# Replacing nanobody residues against a Planctomycetia ABM domain-containing protein

Target, the ABM domain-containing protein: MICLAVTFVIKPASEDRAADCFRRLMEHSQSEPGCRMYLFHRCPTDPRKFFVYEQYDDEDALQAHNNSAHYAHYVRQELPPLVESVDLEKYVPL

Starting nanobody: QVQLQESGGGLVQPGGSLRLSCSASGSIFSNSDMGWYRQALGKQRELVANITTGGSTYYIDSVKGRFTISRDNAKNMVYLQMNSLKPEDTAVYFCNAWPDRSAWRSRMKNYWGQGTQVTVSS

Co-folded model of the target and the binder:
């Protein structure tokens, strides 16, 4: 099992567009057979800060996510013009 | 400060070719999936091509078979070879550095270049 903790900082004035994008990405990602967890969060004290926790069965499941149509549409097409920075760390469960 | 710099744009006839180049600092380049986006007048910026740190490529359908993205890790360069150019390829082309998802840790800004103009007209 592979776990990802990802924090996005969104450009000013793009927060609501990014939130809509994240909701759609989350809905599609949660229907992937190998995706165990995909949950976006919005920081209550910083409107530009969003966090997603992701879990995949294995590397093949992570690659299926990265190669999916919804990943290409939201992560490669829609998000990069809206995002200021990304902080990503991978984990394995205890 | 300038972290990504594009070059190689210009005016070309339909059917012609151009090669775009983007230089990046070594720390940005080594930690990034590199990409080319384009923005035509009055339109939103759209993805053209992406290449991962491991060399896997993605293209939008309208450029498949005509455009080739490549990277030179020794020179910290990413390239876009554009063949069989059409008037609809006219746009400002931007280099992008996006944090690498294959890494165990990646913490960086989403970097953009200033853009280079490509004009395809007879």
């Amino acid at each position: 099992m592979i776990c990802l903790a990802v924090t996005f900082v969104i450009k000013p004035a793009s927060e609501d567009r990014a939130a809509d994008c994240f909701r759609r990405l989350m809905e599609h990602s949660q229907s992937e057979p190998g995706c165990r967890m995909y949950l976006f969060h919005r920081c209550p004290t910083d409107p530009r800060k969003f966090f997603v926790y992701e879990q995949y069965d294995d590397e093949d499941a992570l690659q299926a996510h990265n190669n999916s149509a919804h990943y290409a549409h939201y992560v490669r097409q829609e998000l990069p013009p809206l995002v200021e920075s990304v902080d990503l760390e991978k984990y394995v469960p205890l | 400060q300038v972290q990504l710099q594009e070059s190689g744009g210009g005016l070309v006839q339909p059917g012609g070719s151009l090669r775009l180049s983007c230089s990046a600092s070594g720390s940005i380049f080594s930690n990034s999936d590199m990409g080319w986006y384009r923005q035509a007048l009055g339109k939103q910026r759209e993805l053209v091509a992406n290449i991962t740190t491991g060399g896997s490529t993605y293209y939008i359908d309208s450029v498949k078979g005509r455009f080739t993205i490549s990277r030179d890790n020794a020179k910290n360069m990413v390239y876009l070879q554009m063949n069989s150019l059409k008037p609809e390829d006219t746009a400002v082309y931007f280099c992008n550095a996006w944090p690498d998802r294959s890494a165990w840790r990646s913490r960086m800004k989403n970097y953009w270049g200033q853009g280079t103009q490509v004009t395809v007209s007879s």

The site combined a target strand, around Glu84 to Lys90, with a helical patch around Arg76 and Pro80. The nanobody's CDR3 paired with the strand through backbone hydrogen bonds, while CDR2 and framework residues met the helical patch. Numbering is sequential along each chain, without an antibody scheme.

Each design was made from the best so far, called the template. All structures and binding effects were computed and would need testing at the bench.

## Ala103Tyr + Arg105Tyr

In CDR3, Ala103 grazed target Leu88 and Lys90, and Arg105 formed a salt bridge with target Glu89. Predicted binding was reduced. Tyr103 only brushed Lys90 and Tyr105 found no steady partner, so the rings apparently offered little in exchange for the bridge.

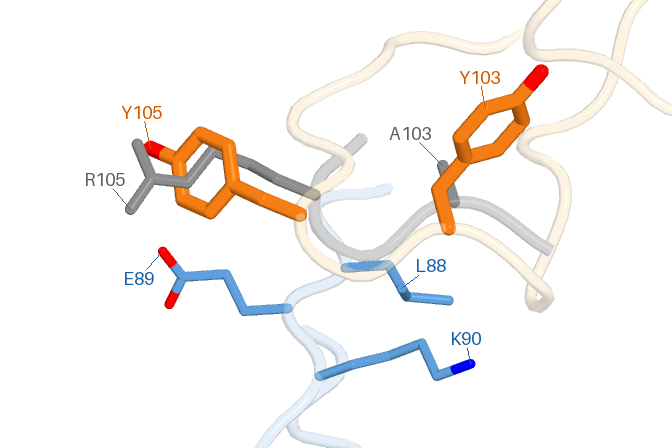
Ala103Tyr + Arg105Tyr, with old side chains gray, new ones orange, and target Leu88, Glu89 and Lys90 blue. Each close-up shows one of several predicted models, with close polar atoms joined by dashes; only those that persist from model to model count as bonds in the text.

## Pro99Leu + Ser106Ala

CDR3's Pro99 rested on target Val86, and Ser106 paired backbones with target Leu88. The result was a predicted loss. Ala106 kept the pairing and Leu99 additionally reached Leu88, but binder Trp98 lost target Phe8, suggesting disturbed packing nearby.

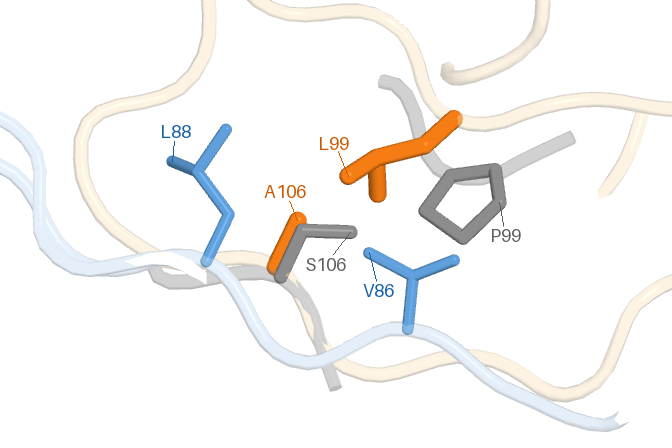
Pro99Leu + Ser106Ala beside target Val86 and Leu88.

## Asn50Trp + Pro99Leu

Asn50 in CDR2 hydrogen-bonded to target Arg76, while Pro99 touched target Val86. Predicted binding was essentially unchanged, and the template stayed. Trp50 traded the bond for packing on Arg76. Leu99 again reached target Leu88 as Trp98 lost target Phe8, so gains and losses may have cancelled.

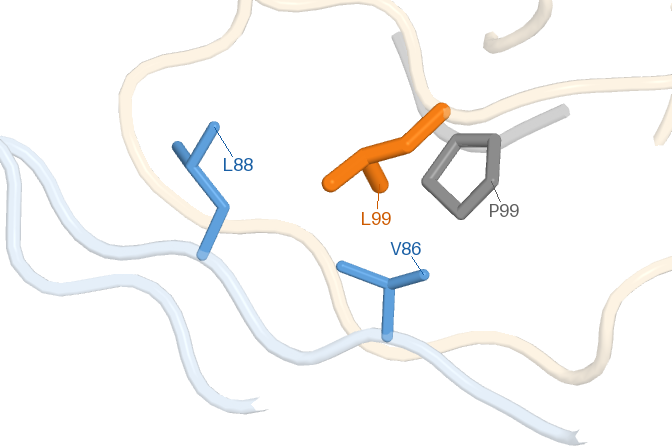
Pro99Leu beside target Val86 and Leu88.

## Ala103Asn + Ser106Met

Ala103 lay at the interface's edge, and Ser106 shared a backbone bond with target Leu88. Predicted affinity was similar, and neither replacement was kept. Both new residues repeated the old contacts, their larger side chains apparently unused.

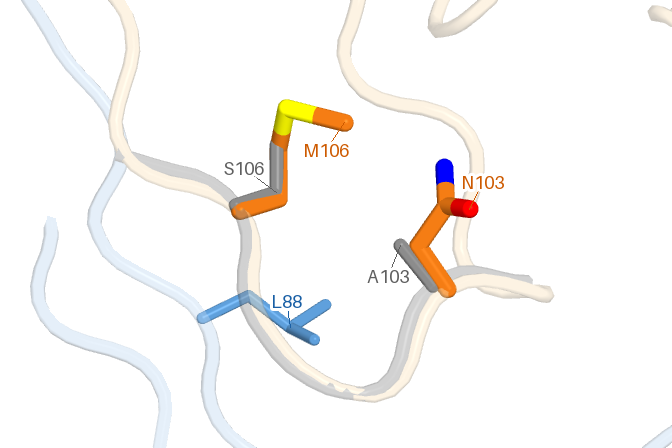
Ala103Asn + Ser106Met near target Leu88.

## Tyr58Ile + Trp104Asp

CDR2's Tyr58 lay against target Ala72 and Arg76. CDR3's Trp104 covered target Lys90, Tyr91 and Val92 and bonded to Lys90's backbone. This design outperformed the template in silico and replaced it.

Ile58 kept the same partners, while Asp104 had no steady contact. Binder Ser102 moved from target Lys90 to Gln63 and Asn66, and Arg105 lost its salt bridge. Removing the bulky tryptophan may have let the loop resettle, though neither replacement was tested alone.

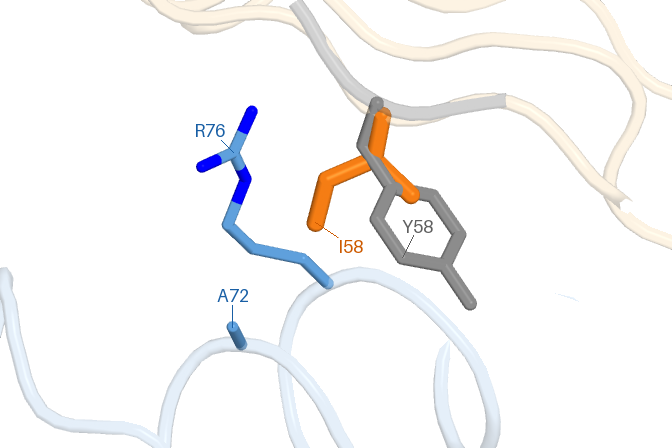
Tyr58Ile beside target Ala72 and Arg76, with the old binder overlaid on the new pose.

## Ser102Leu + Asn110His

Ser102 now hydrogen-bonded to target Gln63 and Asn66, and CDR3's Asn110 met target Ser85 and Val86. Predicted affinity was lower. Leu102 substituted packing on target Leu62 and Gln63 for those bonds, and His110 lost backbone pairing with Val86 while keeping its other contacts. Either loss could have mattered.

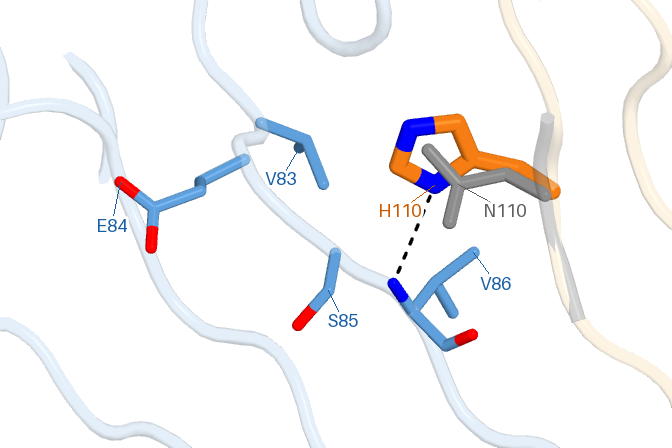
Asn110His beside target Val83, Glu84, Ser85 and Val86.

## Ile58Phe + Ser106Leu

Ile58 touched target Ala72 and Arg76, and Ser106 paired backbones with target Lys90 in this template. Predicted binding held about level, so the template remained. Phe58 kept the same partners, suggesting tolerance there. Leu106 paired with target Leu88 instead, without packing against it.

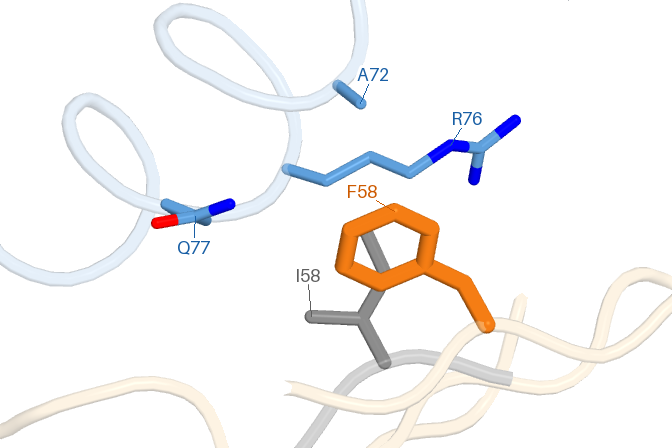
Ile58Phe near target Ala72, Arg76 and Gln77.

## Ser106Ile + Arg107Lys

Ser106 bonded to target Lys90's backbone, while neighbouring Arg107 formed salt bridges with target Asp87 and Glu89. Predicted binding improved, making this the template.

The pose shifted. Ile106 both paired with target Leu88 and packed against it, whereas Lys107 simply rested on Asp87. Binder Arg105 now bridged Asp87 and Glu89, and CDR1's Asp33 gained a salt bridge to target Arg76. Isoleucine is hydrophobic and its β-branched shape favors strands, which plausibly suited this spot, although Lys107 may have contributed.

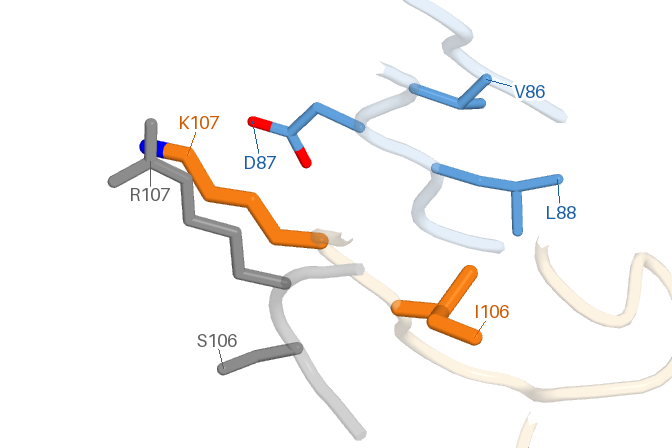
Ser106Ile + Arg107Lys beside target Val86, Asp87 and Leu88, with the old binder overlaid on the new pose.

## Asp33Glu + Arg105Glu

Asp33 paired with target Arg76, and Arg105 with target Asp87 and Glu89. Predicted affinity hardly moved, and the template stayed. Glu33 preserved its salt bridge, but Glu105 merely grazed target Lys90. The contacts did not explain why reversing this charge cost so little.

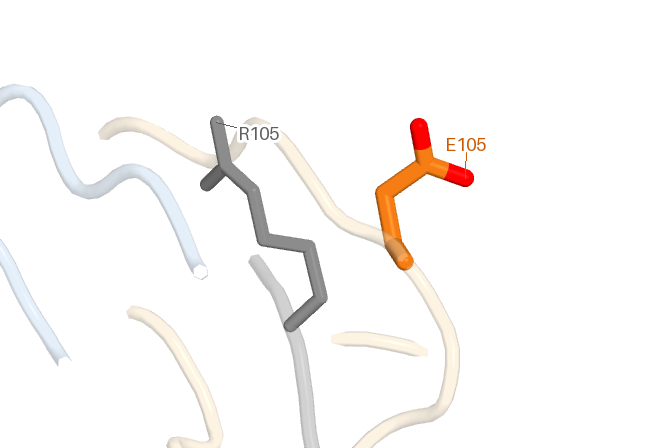
Arg105Glu, with the old binder overlaid on the new pose and no target residue close enough to draw.

## Asp33Glu + Ile106Thr

Asp33 bridged to target Arg76, and Ile106 leaned on target Leu88. A large predicted loss followed. Glu33 kept the bridge, while Thr106 kept the backbone bond but lost the packing. Since the previous design tolerated Glu33, threonine was the likelier cause: branching alone apparently could not replace hydrophobic bulk.

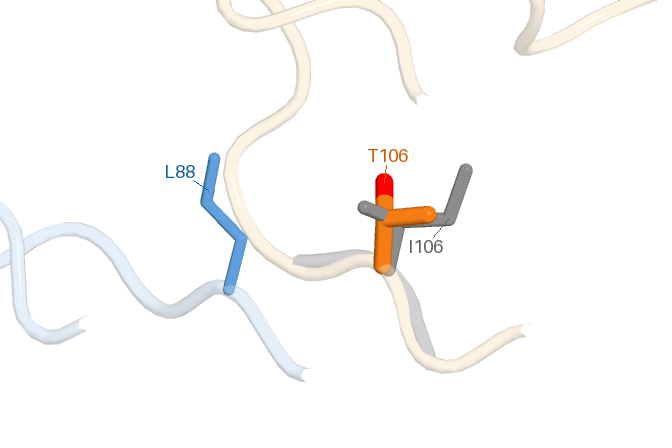
Ile106Thr beside target Leu88.

## Ser102Asn + Ile106Ser

Ser102's backbone bonded to target Lys90, and Ile106 sat against target Leu88. Predicted affinity was far lower. Asn102 added a hydrogen bond to target Gln63, but Ser106 retained only backbone pairing, and binder Asp33 and Leu47 stopped packing on target Arg76. The lost packing probably outweighed the new bond.

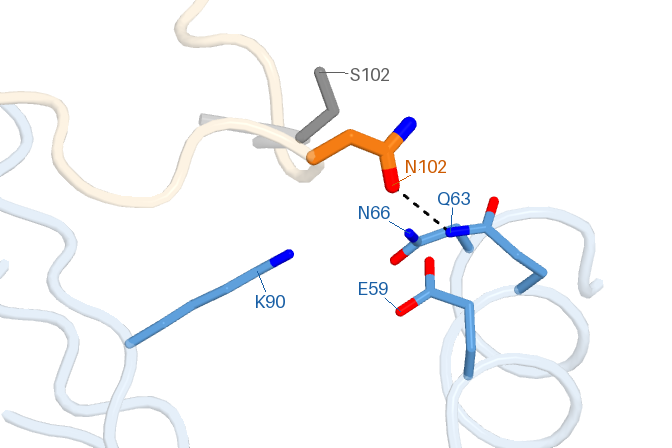
Ser102Asn among target Glu59, Gln63, Asn66 and Lys90.

## Ser102Ile + Arg105Lys

Ser102 bonded to target Lys90, while Arg105 engaged target Asp87, Glu89 and the Leu88 backbone. The design greatly underperformed in silico. Ile102 kept its backbone bond, Lys105 held only Glu89, and binder Asp33 lost target Arg76. Lysine offers fewer hydrogen-bonding directions than arginine, but the earlier tolerance of Glu105 made that an incomplete explanation.

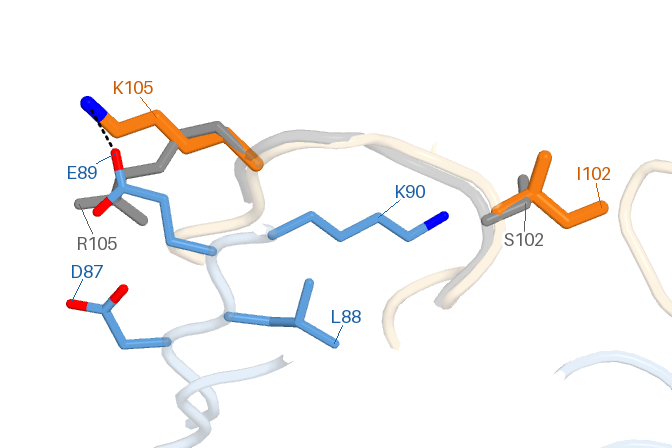
Ser102Ile + Arg105Lys beside target Asp87, Leu88, Glu89 and Lys90.

## Asn96Arg + Arg105Lys

CDR3's Asn96 had no steady target partner, whereas Arg105 spanned target Asp87 to Glu89. Predicted binding was sharply reduced. Arg96 scarcely reached target Pro80, and Lys105 again held only Glu89. Binder Asn110 lost its bonds to the target Pro80 and Val83 backbones, so the long arginine may have disturbed the loop's base.

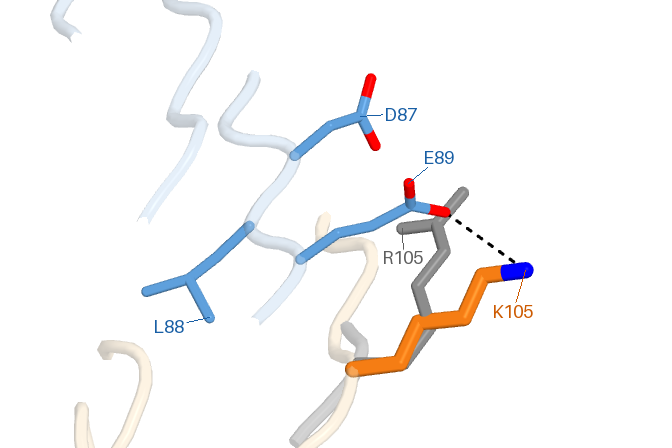
Arg105Lys beside target Asp87, Leu88 and Glu89.

## Asp104Trp + Ile106Ser

These replacements restored starting residues where Asp104 paired backbones with target Lys90 and Ile106 packed against target Leu88. The predicted loss was large. Trp104 again covered target Lys90, Tyr91 and Val92, but Ser106 gave up the Leu88 packing. Added aromatic contact apparently could not compensate.

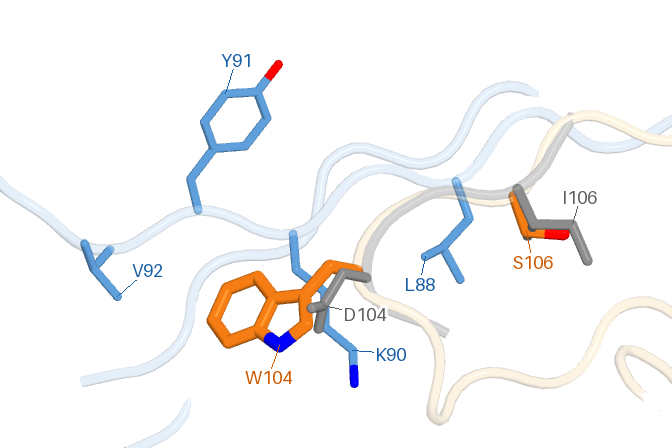
Asp104Trp + Ile106Ser near target Leu88, Lys90, Tyr91 and Val92.

## Asn50Gly + Lys107Thr

Asn50 rested against target Arg76, and Lys107 against target Asp87. Predicted affinity fell steeply. Thr107 hydrogen-bonded to Asp87, but Gly50 hardly reached Arg76, which also lost packing from binder Asp33 and Leu47. Removing the side chain may have loosened the cradle around that arginine.

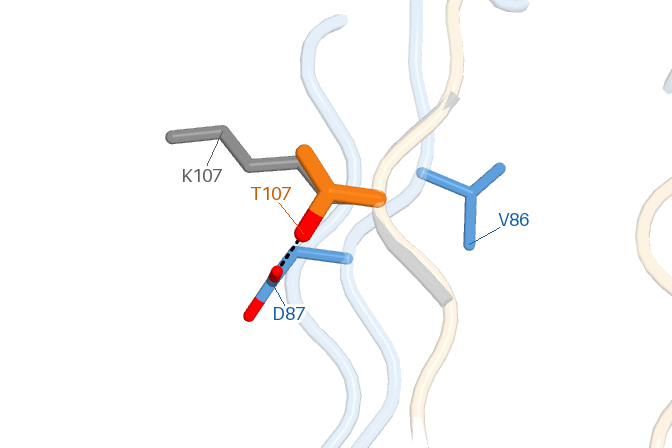
Lys107Thr beside target Val86 and Asp87.

## Arg105Leu + Met108Leu

Arg105 bridged target Asp87 and Glu89, and CDR3's Met108 paired backbones with target Val86. This design underperformed in silico. In a shifted pose, Leu105 only brushed target Lys90, and Leu108 paired and packed with target Leu88. Binder Asp33 lost target Arg76, suggesting that sliding along the strand cost contacts elsewhere.

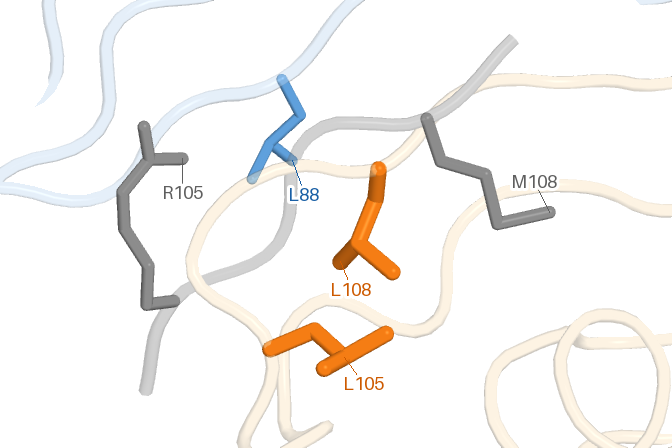
Arg105Leu + Met108Leu near target Leu88, with the old binder overlaid on the new pose.

## Tyr58Ile + Trp104Asp + Ser106Ile + Arg107Lys

The best design carried these replacements, with a confidently modelled interface and predicted binding far better than at the start.

Final nanobody: QVQLQESGGGLVQPGGSLRLSCSASGSIFSNSDMGWYRQALGKQRELVANITTGGSTIYIDSVKGRFTISRDNAKNMVYLQMNSLKPEDTAVYFCNAWPDRSADRIKMKNYWGQGTQVTVSS

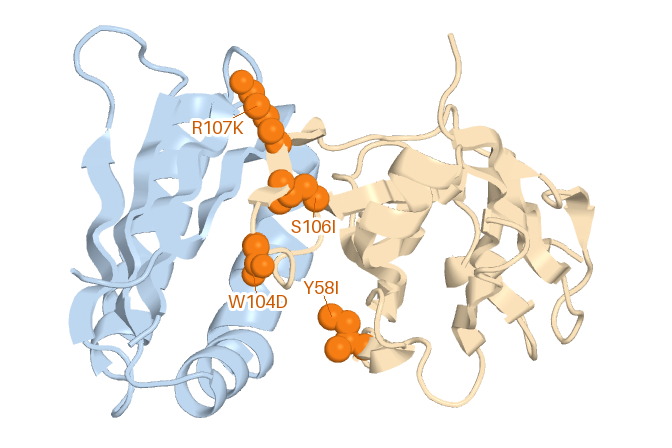
The final complex, with the target pale blue, the binder pale orange and the changed side chains as orange spheres.

## What this target wants from a binder

The predictions favored a CDR3 paired along the target's Glu84 to Lys90 strand, with isoleucine at binder position 106 against target Leu88. They also favored surrounding target Arg76 with an acidic residue at binder position 33 and packing side chains at 47, 50 and 58. The best design had a small acidic residue at 104, lysine at 107, and Arg105 facing target Asp87 and Glu89, although one design gave up those bridges without predicted cost.

Binder Trp98 filled a hydrophobic patch around target Val75, Pro80 and Val86, and binder Arg101 formed a salt bridge with target Glu54, but neither was varied. Binder Asn110 supplied hydrogen bonds to the target backbone.

The predictions argued against serine or threonine at 106, larger residues replacing Ser102, lysine at 105 and glycine at 50. Because replacements always came in pairs, these single-position preferences remain inferences.